# Substitutions at the Interface between a Helical Minibinder and Ribosomal Protein uS17

## The chemical problem

The target is the small ribosomal subunit protein uS17, which binds ribosomal RNA and is accordingly rich in positive charge. The surface considered here sets greasy side chains among lysines and arginines, with a polar loop at one edge. A binder must cover the first, accommodate the second and satisfy the third. Everything below, structures and outcomes alike, is computed; no binding has been measured.

Target sequence: MELKGRVVSTKMQKTAVVEVQHLVSHPFYKKRIRQRKKFKAHDPFGVKVGDMVKLGNTKPLSRDKHFVIEEIVKK

Starting minibinder: DELMSEAQFLYLMVMETVGQINDLREAGASKRAIRRKKRKLARLFLQFLKANGKADKKISDRMRALGMDVDALIRQYQ

Backbone model:
């Protein structure tokens, strides 16, 4: 399963915050709404804010860091 | 911007929750706290099955490593 997100922060050493978005159906408005979720990921590449990246699974590297950046996808 | 499918999003939520359970175990959290998080994981997994249409090997392996009965959950979905 291919898991892509956009880097929104690189303020922590070797760590990027990656944001993903998906549409969910709102039960009352009968419209799809956008939900966003941020994940901490280990960054072996030195990514920059705005990069699209592919996430992979890893065992916990630290508290709240459960993913790794596998590659930078083209912008 | 680029949007994930519901199945992709639920995959991330399931794997994040697996990681959170491992964090709780590492921190020495109570059995009650871990059980509560496992119930959340089971709910997310069932939602993932509905969105994805089938089980995922990595998710199943990670949940079995936590001592969860994945086959029972798959039967409950089907």
């Amino acid at each position: 399963m291919e898991l892509k997100g956009r880097v929104v922060s690189t303020k922590m050493q070797k760590t990027a915050v990656v944001e993903v978005q998906h549409l969910v159906s709102h039960p009352f408005y009968k419209k799809r709404i956008r939900q966003r979720k941020k994940f901490k990921a280990h960054d072996p590449f030195g990514v920059k804010v705005g990069d699209m990246v592919k996430l992979g699974n890893t065992k916990p590297l630290s508290r709240d860091k459960h993913f790794v950046i596998e590659e930078i996808v083209k912008k | 911007d680029e949007l994930m499918s519901e199945a992709q999003f639920l995959y991330l939520m399931v794997m994040e929750t697996v990681g959170q359970i491992n964090d709780l175990r590492e921190a020495g959290a109570s059995k009650r706290a871990i059980r509560r998080k496992k119930r959340k994981l089971a709910r997310l997994f069932l939602q993932f099955l509905k969105a994805n249409g089938k089980a995922d090997k990595k998710i199943s392996d990670r949940m079995r490593a936590l001592g969860m009965d994945v086959d029972a959950l798959i039967r409950q979905y089907q």

On the target, Val20, Phe39 and Phe67 supply greasy surface, Lys4, Arg6, Arg34 and Lys37 supply charge, and Arg63, Asp64 and His66 form the polar edge. The binder meets them with an N-terminal loop and its first helix, while Phe48 on its second helix reaches target Met1. This design is the first baseline; each variant is compared with the baseline of its moment.

## M15L and D23E

Both positions lie on the binder's first helix. Met15 packs against target Asn57 and Phe67. Asp23 packs on Arg63 and hydrogen-bonds to His66 and to the backbone of Asp64. As evaluated computationally, this variant binds more weakly than the baseline, which stands. Leu15 loses Phe67; Glu23 keeps its hydrogen bonds but trades Arg63 for His66. Hydrogen bonds from binder Glu16 and Gly19 to His66 also vanish. The longer acid may disturb this polar edge, though M15L could contribute equally.

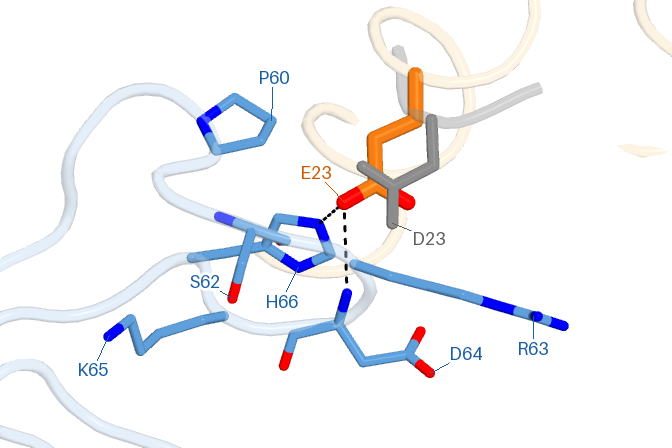
Close-up of D23E, with the old side chain in gray, the new one in orange and target residues including Arg63, Asp64 and His66 in blue. In every panel, a dashed line is a polar contact in that particular model; only those that persist from model to model count as bonds in the text.

## L3F, Y11F and Q20A

Loop residue Leu3 packs on target Gln21, His22, Leu23 and Arg34. Helix residue Tyr11 packs on Met1, Leu3 and Asn57, with a hydrogen bond to Asn57, and Gln20 only grazes His66. Relative to the baseline, the three substitutions make the binder a roughly equivalent one by prediction, and they are not carried forward. Phe3 keeps every contact of Leu3, Phe11 loses Asn57, and Ala20 still grazes His66. Position 3 apparently accepts either greasy side chain.

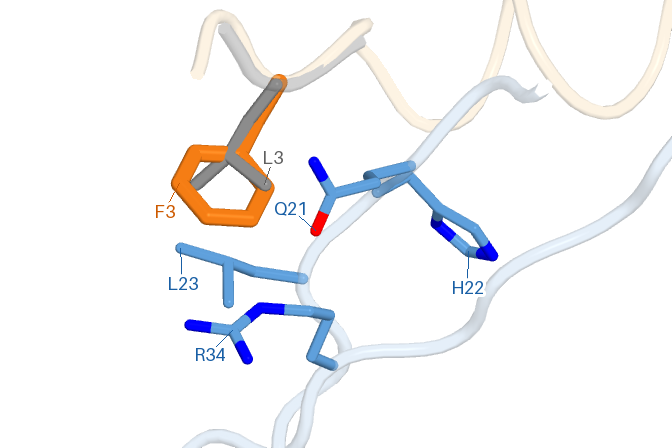
Close-up of L3F beside target Gln21, His22, Leu23 and Arg34.

## L3E and F48Y

The loop leucine changes again, now to an acid, together with Phe48, which packs on target Met1. On the matter of this pair, predicted binding suffers, and the baseline is kept. Glu3 gains a salt bridge with Arg34 but retains packing only on Leu23, while Tyr48 hardly meets Met1. The new charge pair probably does not repay the lost greasy contact, although F48Y clouds the reading.

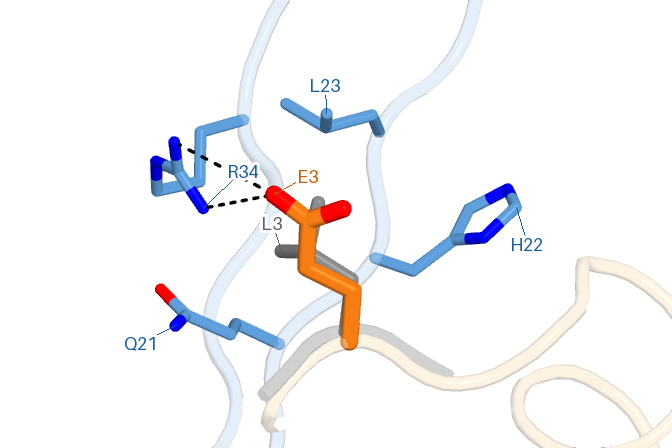
Close-up of L3E beside target Gln21, His22, Leu23 and Arg34.

## F9L and R62A

Phe9, on the first helix, packs on target Val20, His22 and Lys37; Arg62, on the third, lies at the margin near Thr58. Introduce both substitutions and what you get is a large predicted decline in binding, so neither is kept. Leu9 loses Val20, and Ala62 touches nothing. Binder Glu16 also exchanges its hydrogen bond to His66 for a salt bridge with Lys37. Leucine's lack of an aromatic ring may matter here, but R62A is not separated from it.

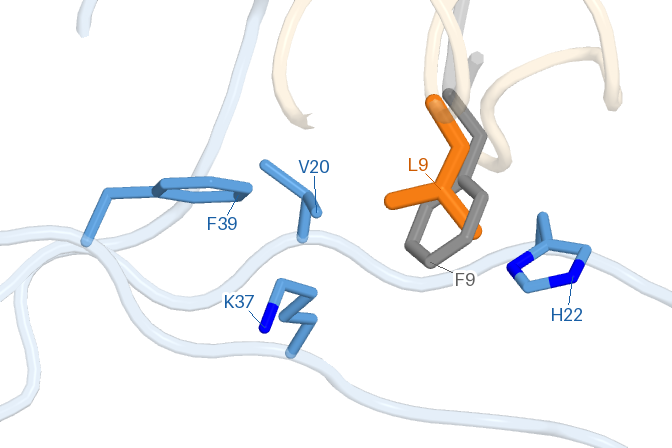
Close-up of F9L beside target Val20, His22, Lys37 and Phe39.

## D1E, E2Y and F48L

Asp1 packs on target Arg6 and forms a salt bridge with it. Glu2 sits loosely near Lys4, Gln21 and Met52, and Phe48 packs on Met1. As modelled, this variant binds more weakly than the baseline, which remains in place. Tyr2 does gain packing on Lys4 and Met52. Against that, Glu1 loses Arg6, Leu48 loses Met1, and Tyr11 loses its hydrogen bond to Asn57. The gain at position 2 seems too small to offset these losses.

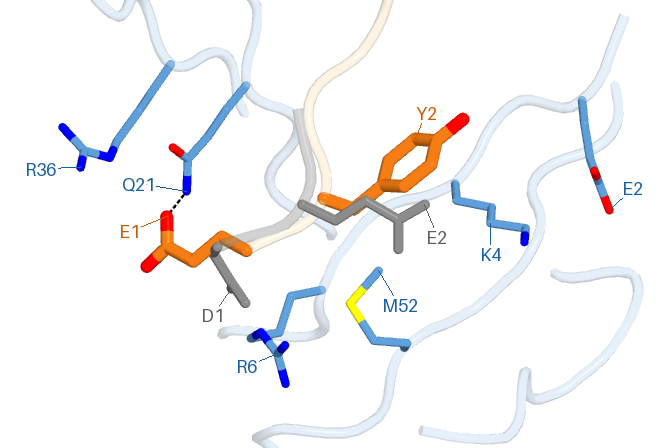
Close-up of D1E and E2Y beside target residues including Lys4, Arg6, Gln21 and Met52.

## L12Y, G19R and D23Y

All three positions face the target from the first helix. Leu12 packs among Leu3, Val20, Phe39 and Phe67, Gly19 offers a backbone hydrogen bond to His66, and Asp23 holds the polar edge. Relative to the baseline, these substitutions make the binder a far poorer one by prediction, and all are dropped. The model finds no dependable placement, so no new contacts can be read. Bulk and polarity brought into Leu12's greasy surroundings are a plausible cause, but not an isolated one.

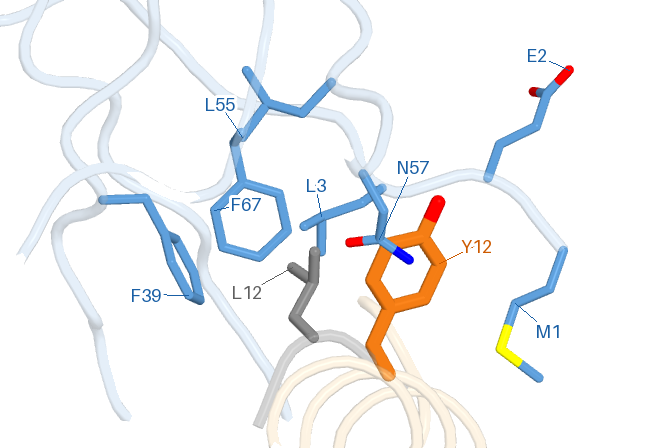
Close-up of L12Y beside target residues including Leu3, Phe39, Asn57 and Phe67.

## E2I, M4W and M13F

Glu2 touches the target only lightly. Met4 packs on target Leu3 and Val20 and pairs with Gln21 backbone to backbone, while Met13 packs on Lys37. On the matter of these three, predicted binding suffers badly, and the baseline is unchanged. Again the binder's position is unreliable, leaving no contacts to explain the result. The much larger tryptophan may not fit Met4's place, but any of the three could be responsible.

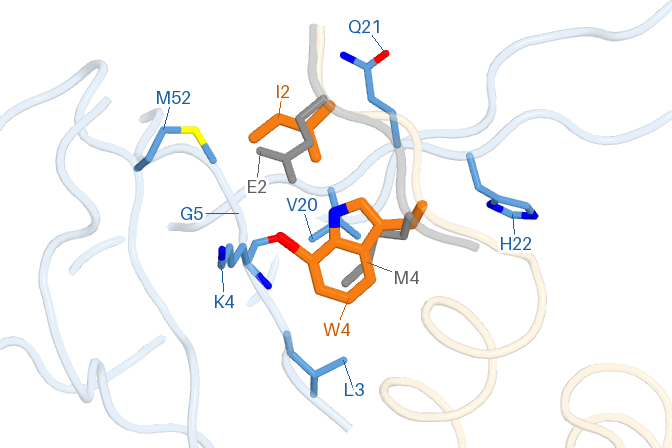
Close-up of E2I and M4W beside target residues including Leu3, Lys4, Val20 and Gln21.

## D23R and A27D

Asp23 returns, this time reversed in charge, with Ala27, which lies close to target Arg63 without firm contact. Introduce the pair and what you get is a steep decline in predicted binding; the baseline holds. Arg23 forms a salt bridge with Asp64 but sits near the like charge of Arg63, with which Asp27 pairs. The hydrogen bonds from Glu16 and Gly19 to His66 disappear. Two new salt bridges evidently do not compensate, perhaps because the original polar network is lost.

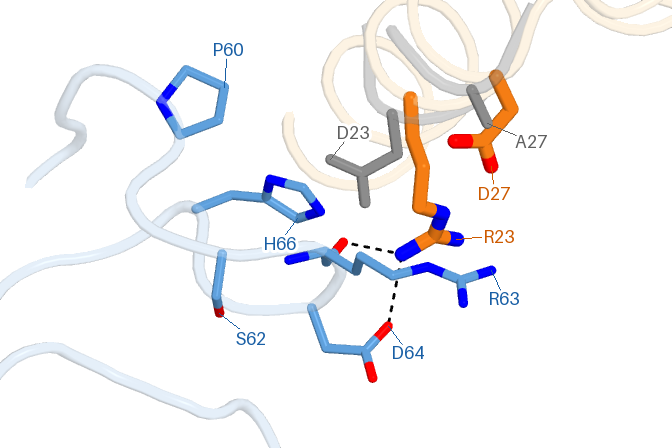
Close-up of D23R and A27D beside target Pro60, Ser62, Arg63, Asp64 and His66.

## E2P, E16A and D23I

Besides the loosely placed Glu2, this variant alters both acids at the polar edge: Glu16, which packs on Phe39 and Phe67 and hydrogen-bonds to His66, and Asp23. By computation it binds far more weakly than the baseline, which is retained. No trustworthy pose emerges. Neither alanine nor isoleucine can hydrogen-bond through its side chain, which may explain much of the loss, though E2P is also present.

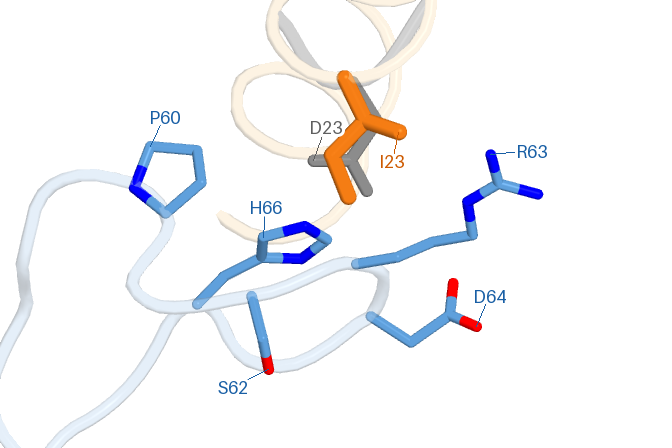
Close-up of D23I, laid onto the earlier design's pose, beside target Pro60, Ser62, Arg63, Asp64 and His66.

## F9P and M15F

Phe9 packs on target Val20, His22 and Lys37, and Met15 on Asn57 and Phe67. Relative to the baseline, the two substitutions make the binder a much poorer one by prediction, and neither is adopted. Its placement cannot be trusted. Proline is poorly tolerated within helices, so F9P may disrupt the binding helix itself; M15F remains a possible contributor.

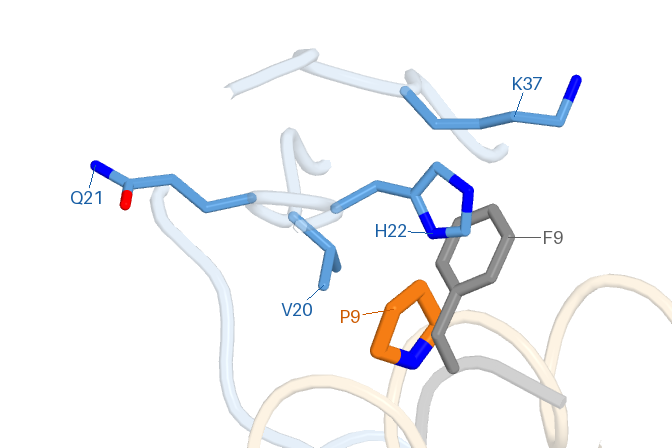
Close-up of F9P beside target Val20, Gln21, His22 and Lys37.

## D1S, A7R and F9W

Asp1 holds its salt bridge with target Arg6, Ala7 lies beside Met1 with little contact, and Phe9 packs on Val20, His22 and Lys37. On the matter of this trio, predicted binding improves, and all three substitutions enter the new baseline. Ser1 touches nothing, but Arg7 packs on Met1, and Trp9 extends to Gln21, Gln35 and Arg36. Binder Met4 and Glu6 also gain contacts with His22. Tryptophan's larger aromatic surface is a likely contributor, not a proven one.

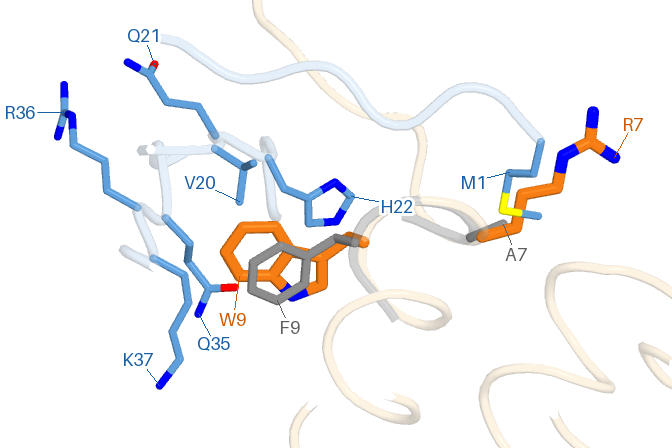
Close-up of A7R and F9W beside target residues including Met1, His22, Arg36 and Lys37.

## R7A, W9F and Q20E

This variant restores the original residues at positions 7 and 9, keeps Ser1, and makes the marginal Gln20 acidic. Introduce these changes and what you get is a decline in predicted binding, so Arg7 and Trp9 stay. Ala7 barely reaches Met1, Phe9 gives up Gln21, Gln35 and Arg36, and the added contacts to His22 vanish. Glu20 still only skims His66. The result suggests that Arg7, Trp9 or both support the baseline, with some doubt left by Q20E.

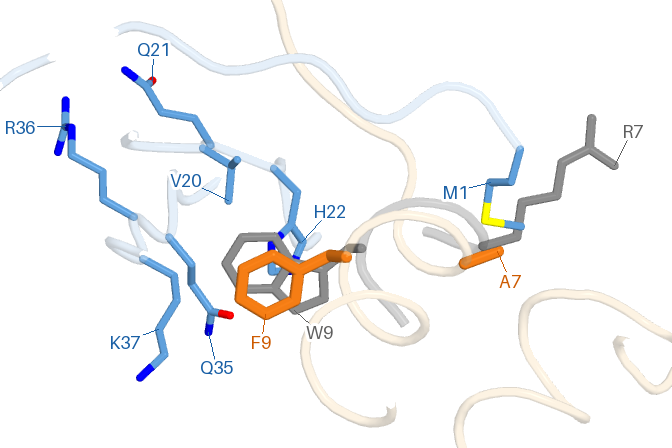
Close-up of R7A and W9F beside target residues including Met1, His22, Arg36 and Lys37.

## L12N and E16D

Leu12 sits in its greasy surroundings, and Glu16 packs on target Phe39 and Phe67 while hydrogen-bonding to His66. In the model, this variant binds far more weakly than the baseline, which is preserved. No reliable pose is available. Asparagine puts a polar group among greasy side chains, a reasonable explanation, but the pair alone cannot clear E16D.

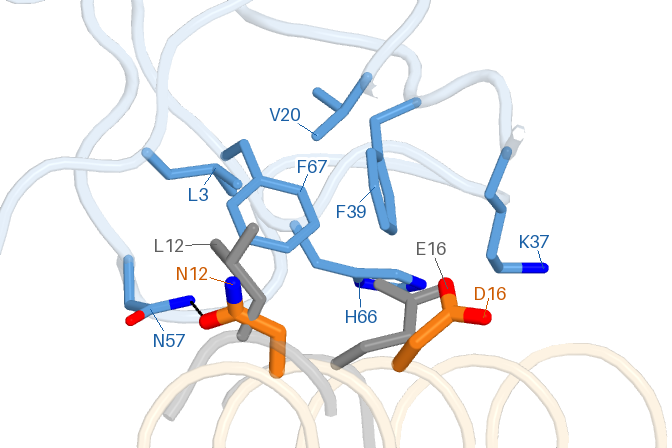
Close-up of L12N and E16D beside target residues including Val20, Phe39, His66 and Phe67.

## L3D, W9N and D23L

In the current baseline, Leu3 packs on target Gln21 and Leu23, Trp9 covers its broad patch from Val20 to Lys37, and Asp23 serves the polar edge. Relative to that baseline, the three substitutions make the binder a far poorer one by prediction, and none is kept. The pose is again unreliable. Polar side chains replace greasy contacts at 3 and 9, while leucine removes hydrogen-bonding ability at 23; their shares cannot be divided.

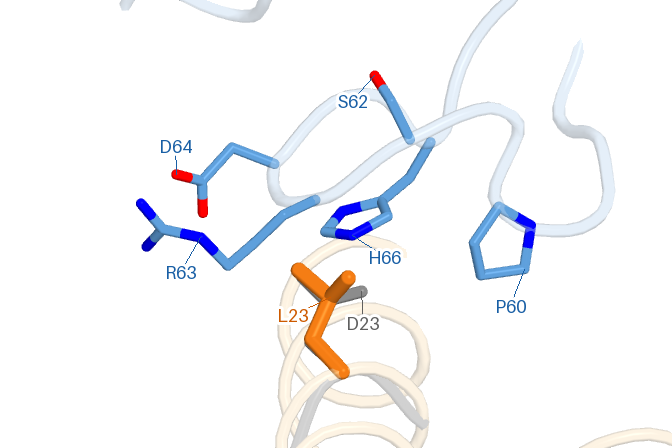
Close-up of D23L, laid onto the earlier design's pose, beside target Pro60, Ser62, Arg63, Asp64 and His66.

## R7K and D23P

Arg7 packs on target Met1, and Asp23 contacts Arg63, Asp64 and His66. On the matter of this pair, predicted binding suffers severely, and the baseline persists. Lys7 still packs on Met1, whereas Pro23 makes no steady contact. Glu16 and Gly19 lose His66, with Glu16 turning to Lys37. D23P is the likelier source, since proline's side chain cannot replace the acid's hydrogen bonds.

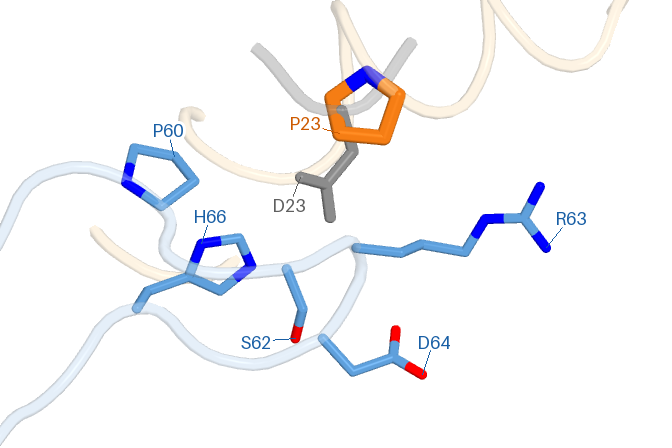
Close-up of D23P beside target Pro60, Ser62, Arg63, Asp64 and His66.

## M4L and E16D

Met4 packs on target Leu3 and Val20, pairs with the Gln21 backbone, and makes a backbone hydrogen bond to His22. Glu16 packs on Phe39 and Phe67 and hydrogen-bonds to His66. Introduce both substitutions and what you get is an improvement in predicted binding, and both are carried forward. Leu4 keeps all but the His22 bond, and Asp16 keeps every contact of Glu16, while Gly19 loses its bond to His66. The contacts therefore do not explain the gain.

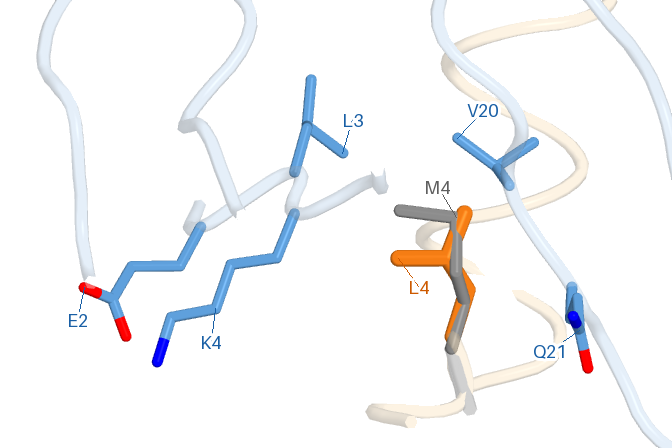
Close-up of M4L beside target Glu2, Leu3, Lys4, Val20 and Gln21.

## The resulting design

This last variant is the overall best. It carries D1S, M4L, A7R, F9W and E16D, and is predicted to bind better than the starting design.

Final minibinder: SELLSERQWLYLMVMDTVGQINDLREAGASKRAIRRKKRKLARLFLQFLKANGKADKKISDRMRALGMDVDALIRQYQ

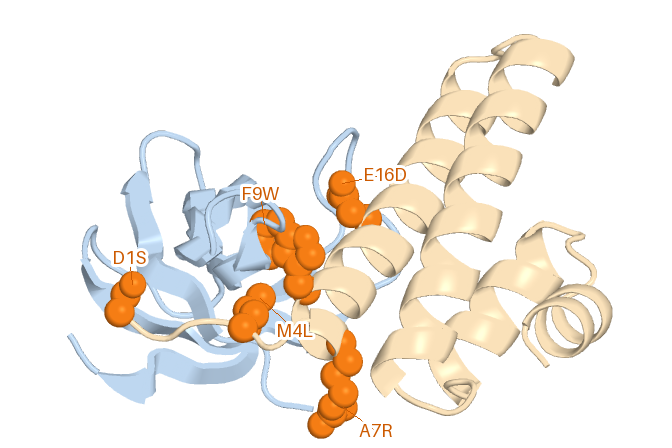
The whole final complex, with the target in pale blue, the binder in pale orange and the side chains that differ from the start as orange spheres.

## What this target wants from a binder

The predictions favor a first helix that is greasy in the middle and acidic toward the polar edge. Position 9 favors a broad aromatic: tryptophan accompanies the gain, phenylalanine serves less well, and variants with leucine, proline or asparagine fare far worse. Leucine suits position 12, and position 3 favors a greasy side chain over an acid, even with Arg34 nearby.

At position 23, aspartate is the residue to keep: every replacement accompanies a loss, including glutamate, though always alongside other changes. Position 16 favors an acid that reaches His66; aspartate succeeds beside Leu4 but not beside Asn12. Leucine is favored at 4, arginine at 7, methionine at 15 and phenylalanine at 48, all with the doubt that combined substitutions leave.

What the predictions advise against is proline within the binding helix, polar residues in the greasy centre, and new salt bridges bought at the expense of established packing or of the hydrogen bonds around His66.